The target is the large ribosomal subunit protein uL18 from Mycoplasma: MTSKRELLKRRHKRILKSVKRGNEHIRLRITKTNSHVYAQALDDAQQKTIASSSSLSLKLANGNKENCILLAKDLSKRLKALNIDRLVLDRGGHKYHGRIAVIADILREEGIKI

The starting binder is an antibody Fv: VH: QVQLQESGPGLVKPSETLSLTCTVSGFSLNSPAVHWVRQAPGKGLEWLGVIFPGSAQFYNTPFTSRLTISVDTSKNQFSLKLSSVTAADTAVYYCARSANFGFRHWGQGTLVTVSS VL: EIVLTQSPDFQSVTPKEKVTITCRASQSISDDLHWYQQKPDQSPKLLIKHATELQSGIPSRFSGSGSGTDFTLTINSLEAEDAATYYCQQYLIIPYTFGQGTKLEIK

The two are predicted to dock like this:
Amino acid sequence: MTSKRELLKRRHKRILKSVKRGNEHIRLRITKTNSHVYAQALDDAQQKTIASSSSLSLKLANGNKENCILLAKDLSKRLKALNIDRLVLDRGGHKYHGRIAVIADILREEGIKI
Amino acid sequence: QVQLQESGPGLVKPSETLSLTCTVSGFSLNSPAVHWVRQAPGKGLEWLGVIFPGSAQFYNTPFTSRLTISVDTSKNQFSLKLSSVTAADTAVYYCARSANFGFRHWGQGTLVTVSS
Amino acid sequence: EIVLTQSPDFQSVTPKEKVTITCRASQSISDDLHWYQQKPDQSPKLLIKHATELQSGIPSRFSGSGSGTDFTLTINSLEAEDAATYYCQQYLIIPYTFGQGTKLEIK
């Protein structure tokens, strides 16, 4: 029986392949831990993170939904400083809801196309 | 062109539930958030809450136990329900769309009077 | 919760004069402050976003300044049509909040 961790890895791999077909696009990856939430803008052509923010780097107590608003606003500022206005969401195998949805919604409100 | 229109009963009895609908048009399926704001007669603006397209809801602290904001995307309708109303809830209720850092588009507002 | 305190509450002004309205935040909100105009029986109208960004269709006599905790809305040469109530609003931290309003009337 395939573990939950292995199922998430398989789902993430399938999502990553579809995202990489547009290799000039910047991917938005969101990672959740028990305490914090991290958001990264990844440039696959350069194989590096070009902008990031997190509840940890902003010195917030946790990664709840309200704090996800703050980190999304911070990431938006960093992206706009780089003239990046479009991302492709990389959910990492997670469903689109909760804190991930909040971050994406705030970035869209800030004018980032996702 | 973006349009928002509030509708609902203008009179609500104390202790009952105030129920309003905001019908929207002119923006895409990836719409920014819709907020509710009210204004008691002769008073200032009071932010009530927001619902984001991903269905996350946030409410102003005094309303967390009484307020529900929801959306029906198939009907382009946003709803507000405020339970256990009193005369203090008498106000003009607005829905507003936030986009690119501000409430640029507002409905015309609908007056709700809470009276016996 | 971030409290926004406007000053003055009310001001009676003569056309062509310069008008200054202030908004003070109870904690830093960077430049995440907006200004609205509301005329009687109308919905609020966004004038300025992010403290200084004048919105399309708003006359150039309106300007905004400030950052952090202290913000100012200026009307350089008041017109009769500017009689209205003005609100500042912070959009950084939920719950979003408005200042109490500043009512301008024409003498």
């Amino acid at each position: 029986m395939t573990s939950k961790r292995e199922l998430l890895k398989r789902r993430h791999k399938r999502i990553l392949k579809s995202v990489k077909r547009g290799n000039e696009h910047i991917r938005l990856r969101i990672t959740k831990t028990n305490s914090h939430v991290y958001a990264q803008a990844l440039d696959d052509a350069q194989q590096k993170t070009i902008a990031s923010s997190s509840s940890l780097s902003l010195k917030l107590a946790n990664g709840n939904k309200e704090n996800c608003i703050l980190l999304a606003k911070d990431l938006s500022k960093r992206l706009k400083a780089l003239n990046i206005d479009r991302l492709v969401l990389d959910r990492g195998g997670h469903k689109y809801h909760g804190r991930i949805a909040v971050i994406a919604d705030i970035l869209r409100e800030e004018g980032i196309k996702i | 062109q973006v349009q928002l229109q509030e509708s609902g009963p203008g009179l609500v009895k104390p202790s009952e539930t105030l129920s309003l609908t905001c019908t929207v048009s002119g923006f895409s399926l990836n719409s920014p958030a819709v907020h509710w704001v009210r204004q008691a007669p002769g008073k200032g603006l009071e932010w009530l809450g927001v619902i984001f397209p991903g269905s996350a809801q946030f409410y102003n602290t005094p309303f967390t136990s009484r307020l529900t904001i929801s959306v029906d995307t198939s009907k382009n309708q946003f709803s507000l329900k405020l339970s256990s109303v009193t005369a203090a809830d008498t106000a003009v209720y607005y829905c507003a769309r936030s986009a690119n850092f501000g409430f640029r588009h507002w409905g015309q507002g609908t007056l709700v009077t809470v009276s016996s | 919760e971030i409290v926004l305190t406007q000053s003055p509450d009310f001001q009676s002004v003569t056309p062509k004069e310069k008008v200054t309205i202030t908004c003070r935040a109870s904690q830093s909100i960077s430049d995440d402050l907006h200004w609205y105009q509301q005329k009687p029986d109308q919905s609020p109208k966004l004038l300025i976003k992010h403290a200084t960004e004048l919105q399309s269709g708003i006359p150039s006599r309106f300007s905004g300044s400030g950052s952090g905790t202290d913000f100012t809305l200026t009307i350089n040469s008041l017109e009769a049509e500017d009689a209205a109530t003005y609100y500042c609003q912070q959009y950084l931290i939920i719950p979003y909040t408005f200042g109490q309003g500043t009512k301008l009337e024409i003498k």

Heavy- and light-chain residues carry the prefixes H: and L:, target residues carry none, and numbering is sequential along each chain. All structures and binding outcomes here are predictions of a structure model, not assay measurements.

The site is mostly helical, with hydrophobic I69, L70, V102 and I106 set among charged residues. Initially, CDR-H2 rests H:F52 against D105 and I106, H:P53 against D105, and H:F58 against K65, E66 and I69. CDR-H3 meets the acidic pair E109 and E110, while the light chain reaches I69, L70, K73 and E109. Each variant is made from, and compared with, the best design so far, called the incumbent.

H:G54→S + H:N100→R is predicted to stabilize the complex and becomes the incumbent. The serine keeps glycine's backbone hydrogen bond to D105, adds one through its hydroxyl and touches A101. H:N100 made a main-chain hydrogen bond with E109, and its replacement brings a positive charge near K80, normally a liability. Elsewhere, L:D31 gains a salt bridge to K77. The new polar contacts plausibly outweigh any repulsion, though neither mutation is tested alone.

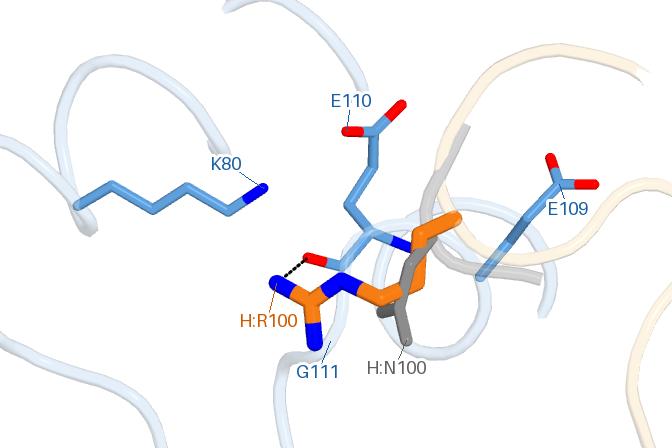
H:N100→R is shown with the old side chain in gray, the new in orange, and target residues K80, E109, E110 and G111 in blue. Here and below, any dashes link polar atoms that lie close in one sampled model; a bond that most other predictions lack is treated as absent in the text.

H:F58→D + H:R100→N + H:F101→Y + L:S30→D is far inferior by the score and is discarded. The model cannot place this variant reliably, so only the former contacts offer clues. Aspartate at H:58 would remove a ring from I69 and put negative charge near E66. The packing of H:F101 on E110 and the hydrogen bond from L:S30 to K77 may also suffer.

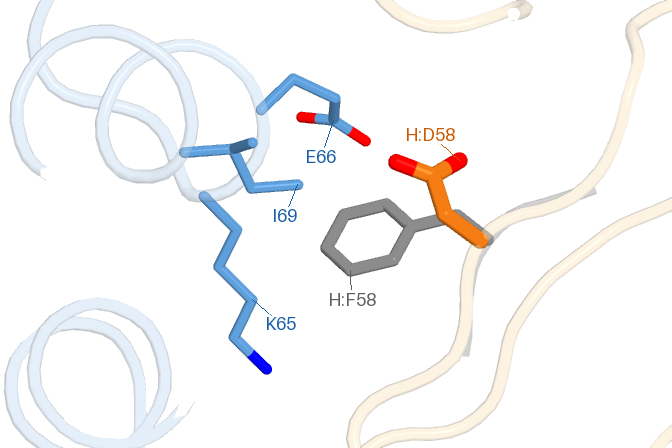
H:F58→D is shown with target residues K65, E66 and I69.

H:S98→A + L:I93→M is about level with the incumbent, which stays. Without its hydroxyl, H:98 loses a hydrogen bond to E109 and only grazes that residue, while methionine lies against L70 as isoleucine did. The hydrogen bond appears dispensable, unless the two mutations offset each other.

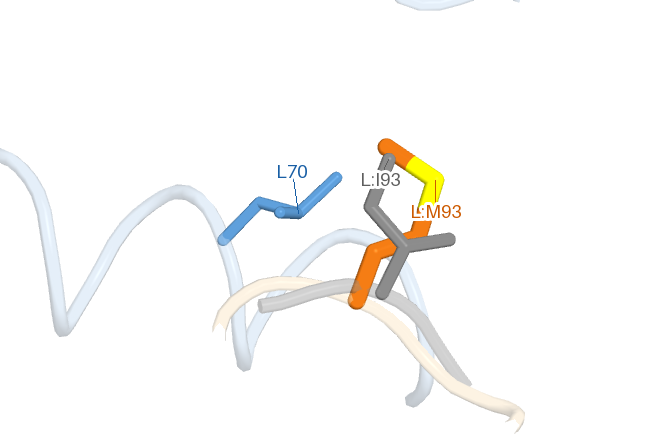
L:I93→M is shown with target residue L70.

H:F52→K + H:A56→I + L:Y91→F + L:L92→F is predicted to destabilize the complex severely, and no dependable binding mode emerges. Lysine would bring a charge where H:F52 covered the hydrophobic I106, and phenylalanine at L:91 lacks the hydroxyl that bonded to E109. The other mutations add bulk beside V102 and L70. The damage cannot be assigned to any one of them.

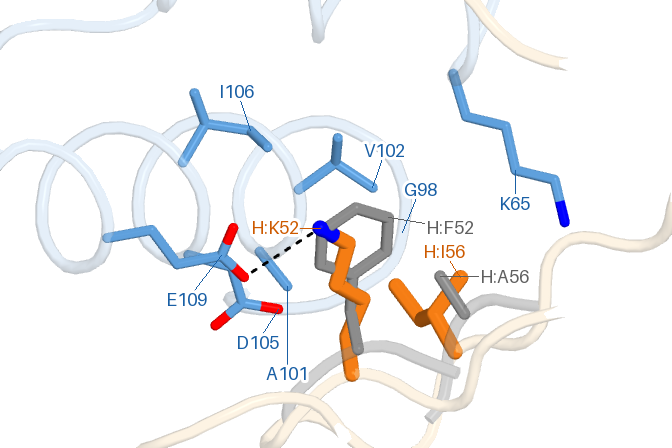
H:F52→K + H:A56→I is shown with target residues including V102, D105 and I106.

H:A56→N + L:I93→M leaves predicted stability essentially unchanged and is not retained. Alanine scarcely reached V102, whereas asparagine rests on it and hydrogen-bonds to K65. Methionine again preserves the L70 contact. The added contacts bring no evident benefit, perhaps because a polar group must give up bonds to water to make them.

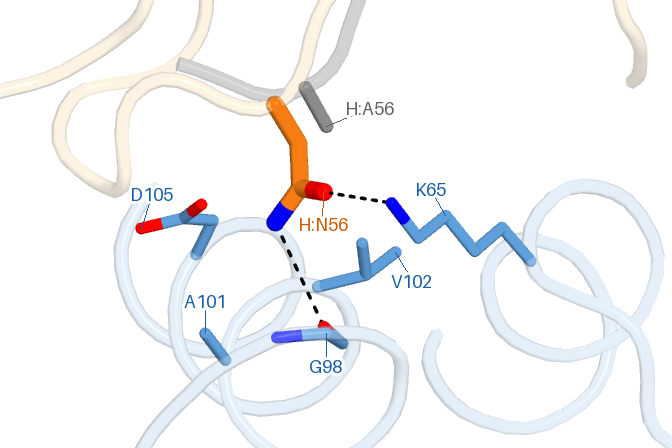
H:A56→N is shown with target residues including K65 and V102.

H:F52→L + H:F58→Y + H:F101→K + L:L92→D proves greatly inferior by the score, and its placement is uncertain. Two hydrophobic contact residues become charged: L:L92, which lay on L70, and H:F101, which lay on E110. Aspartate is a poor partner for leucine, and lysine, although complementary to glutamate, may not replace a ring's broad packing surface.

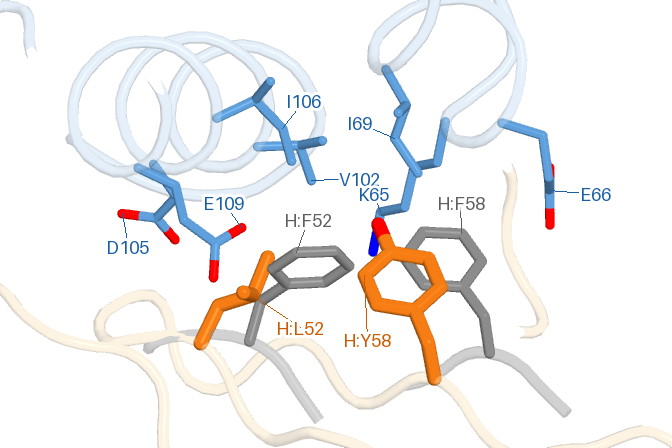
H:F58→Y + H:F52→L is shown with target residues including E66, I69, D105 and I106.

With H:A33→H + L:S30→D + L:I94→R, the complex is predicted to be strongly destabilized, and the new contacts cannot be established. Arginine replaces an isoleucine well matched to I69, histidine may crowd the spot where H:A33 in CDR-H1 skimmed E109, and the serine bonded to K77 is replaced. Any of these could contribute.

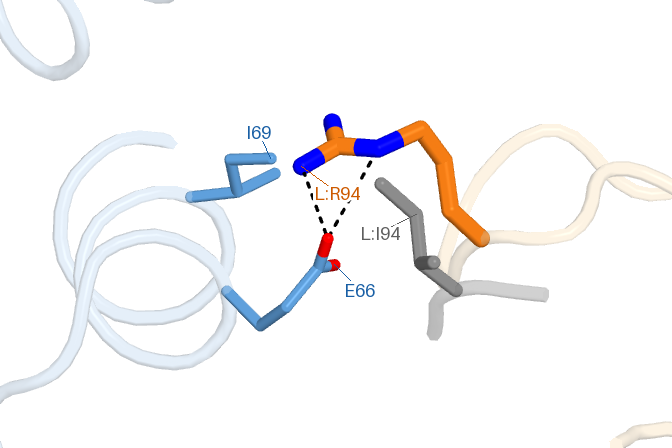
L:I94→R is shown with target residues E66 and I69.

H:F52→L + H:A99→N + L:D32→Y + L:I93→M is superior by the score, and all four mutations are carried forward. Leucine at H:52 keeps D105 and I106 and also reaches V102. In CDR-L1, tyrosine trades a salt bridge with K73 for packing against that lysine and a hydrogen bond to its backbone. H:99, previously without a steady contact, now brushes E109, while L:93 loosens on L70. Elsewhere, L:Y96 bonds to K73, H:R100 meets E110, and L:Y91 stops packing against E109. A better fit around V102 and K73 is a reasonable explanation.

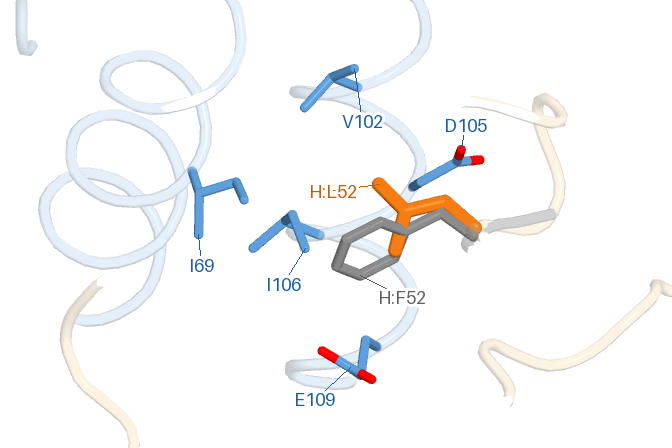
H:F52→L is shown with target residues including V102, D105 and I106.

H:A56→N + H:S98→A + L:Y91→A + L:L92→F is predicted to stabilize the complex and replaces the incumbent. Asparagine again engages K65 and V102. Both new alanines give up hydrogen bonds to E109, but L:91 keeps its backbone bond to K73, and L:F92 adds another while staying on L70. H:F101 now extends to K73 and I106, and the backbone of H:R100 changes how it bonds to E109, while H:L52 leaves I106 and H:S54 leaves A101. Since both heavy-chain mutations appeared in neutral variants, the CDR-L3 pair may matter more, perhaps by making room for H:F101.

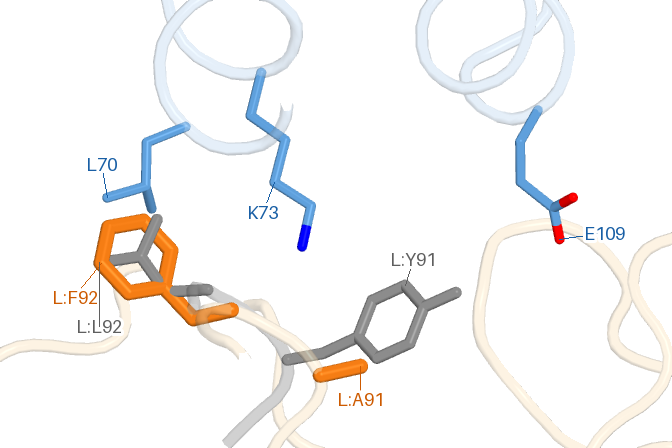
L:L92→F + L:Y91→A is shown with target residues L70, K73 and E109.

H:R100→D + L:Y32→E + L:M93→D + L:I94→N is markedly inferior by the score and yields no trustworthy structure of the complex. Aspartate at H:100 might suit K80, but the arginine bonded to E109 and L:Y32 to E110, so acids at these positions risk repulsion. The CDR-L3 mutations also remove hydrophobic cover from L70 and I69.

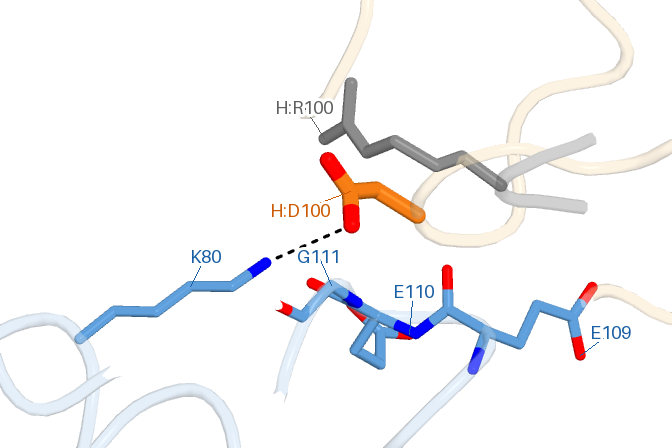
H:R100→D is shown with target residues K80, E109, E110 and G111.

For H:N56→Y + H:F58→Y + H:F101→K + L:Y32→Q, the prediction is severe destabilization, with the binding geometry unresolved. H:F101 spanned K73, I106, E109 and E110, and L:Y32 lay against K73 and E110, so losing both rings is probably costly. The two new tyrosines may also crowd the surface around K65 and V102.

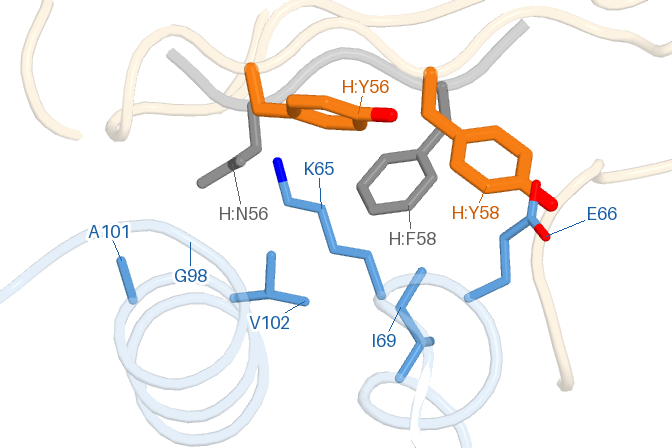
H:F58→Y + H:N56→Y is laid onto the earlier design's pose, with target residues including K65, I69 and V102.

H:Q57→T + H:F103→L + L:I29→V is superior by the score and becomes the incumbent. These positions lie in CDR-H2, CDR-H3 and CDR-L1 respectively, and none touches the target consistently before or after mutation. The contacts therefore do not explain the gain, although smaller side chains might let the loops settle differently.

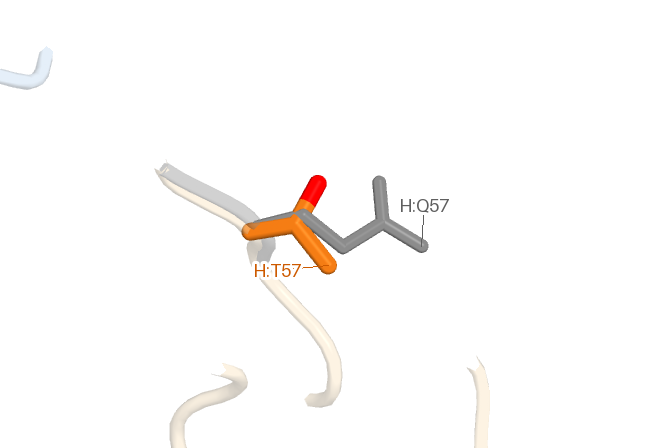
H:Q57→T is shown with no target residue near enough to draw.

H:P53→H + H:F58→M + L:F92→L is predicted to destabilize the complex and is set aside. Proline sat against D105, whereas histidine only skirts D105 and R108. Methionine retains K65, I69 and V102 but loses E66, and leucine at L:92 keeps the contacts of phenylalanine. Thinner packing by CDR-H2 thus seems the likelier cause.

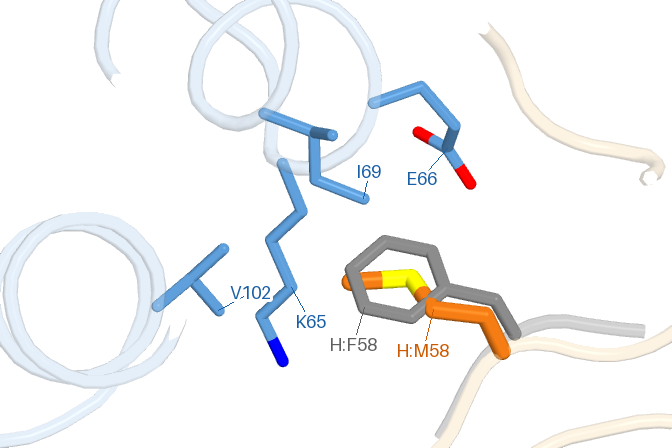
H:F58→M is shown with target residues K65, E66, I69 and V102.

H:A33→R + H:L52→I + H:F58→T + H:R100→K is far inferior by the score and cannot be positioned with confidence. Threonine is probably too small to cover the surface from K65 to V102 as H:F58 did, and arginine at H:33 may be too bulky despite the nearby E109. The other mutations are conservative, but they alter residues touching V102, D105 and E109.

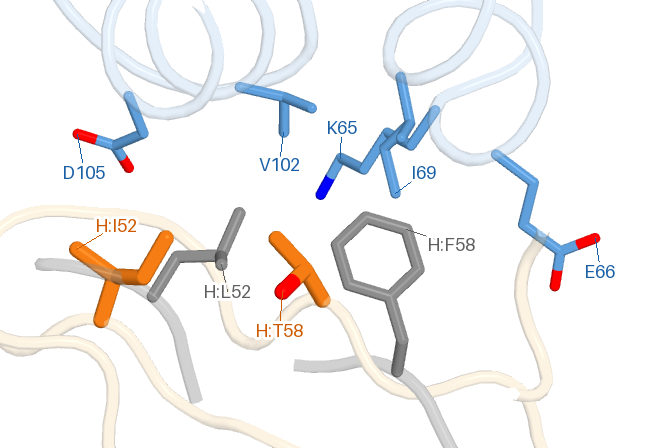
H:F58→T + H:L52→I is laid onto the earlier design's pose, with target residues including I69, V102 and D105.

H:S54→A + H:A98→Y + L:Y32→N + L:F92→H is predicted to destabilize the complex greatly. H:54 loses its side-chain bond to D105 and touches the target's Y96. Asparagine at L:32 hardly reaches K73 or E110, where tyrosine covered both and K77. L:H92 stays on L70, but both it and H:F101 release K73, and H:R100 parts from E109 and K80. H:Y98 gains packing on E109 and a hydrogen bond to E110, as L:H50 also bonds to E110, yet these and other new contacts apparently cannot offset the losses around K73 and D105.

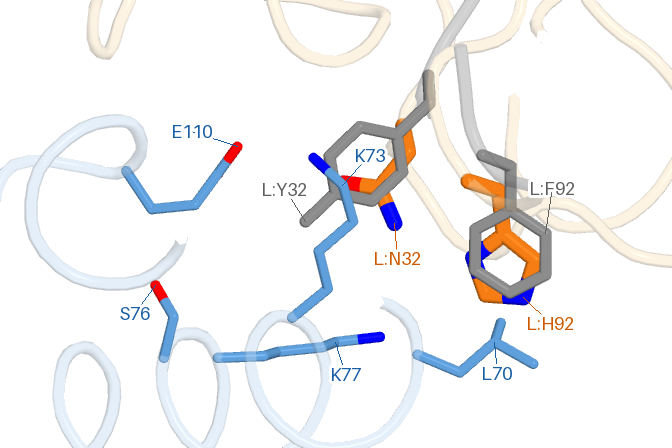
L:Y32→N + L:F92→H is shown with target residues including L70, K73, K77 and E110.

The best design overall, far superior to the start by the score, is the incumbent established by H:Q57→T + H:F103→L + L:I29→V: VH: QVQLQESGPGLVKPSETLSLTCTVSGFSLNSPAVHWVRQAPGKGLEWLGVILPSSNTFYNTPFTSRLTISVDTSKNQFSLKLSSVTAADTAVYYCARANRFGLRHWGQGTLVTVSS VL: EIVLTQSPDFQSVTPKEKVTITCRASQSVSDYLHWYQQKPDQSPKLLIKHATELQSGIPSRFSGSGSGTDFTLTINSLEAEDAATYYCQQAFMIPYTFGQGTKLEIK

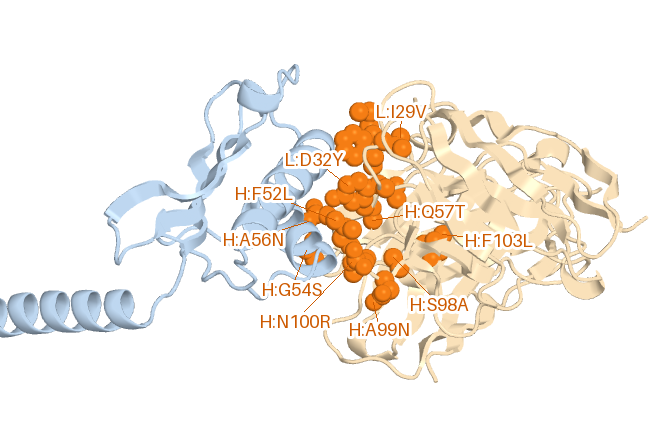
The final complex is shown with the target in pale blue, the binder in pale orange, and side chains that differ from the start as orange spheres.

The predictions favor a binder that covers this charged helical surface with aromatic and aliphatic side chains, although mutations came in groups and individual roles remain inferred. Rings carry much of the interface: H:F58 over K65, E66, I69 and V102, H:F101 over K73, I106, E109 and E110, and L:Y32 over K73, K77 and E110. Hydrophobic residues at L:92 to L:94 suit L70 and I69, while H:L52 and H:P53 fit the region of V102 and D105. The favored polar contacts are a small hydroxyl at H:54 for D105, L:S30 and L:D31 for K77, and backbone bonds to K73 and E109, with alanine sufficient at H:98 and L:91. The predictions disfavor variants that replace H:F58 or H:F101, put charges at H:52 or L:92 to L:94, enlarge H:33, or exchange L:Y32 for a smaller polar residue.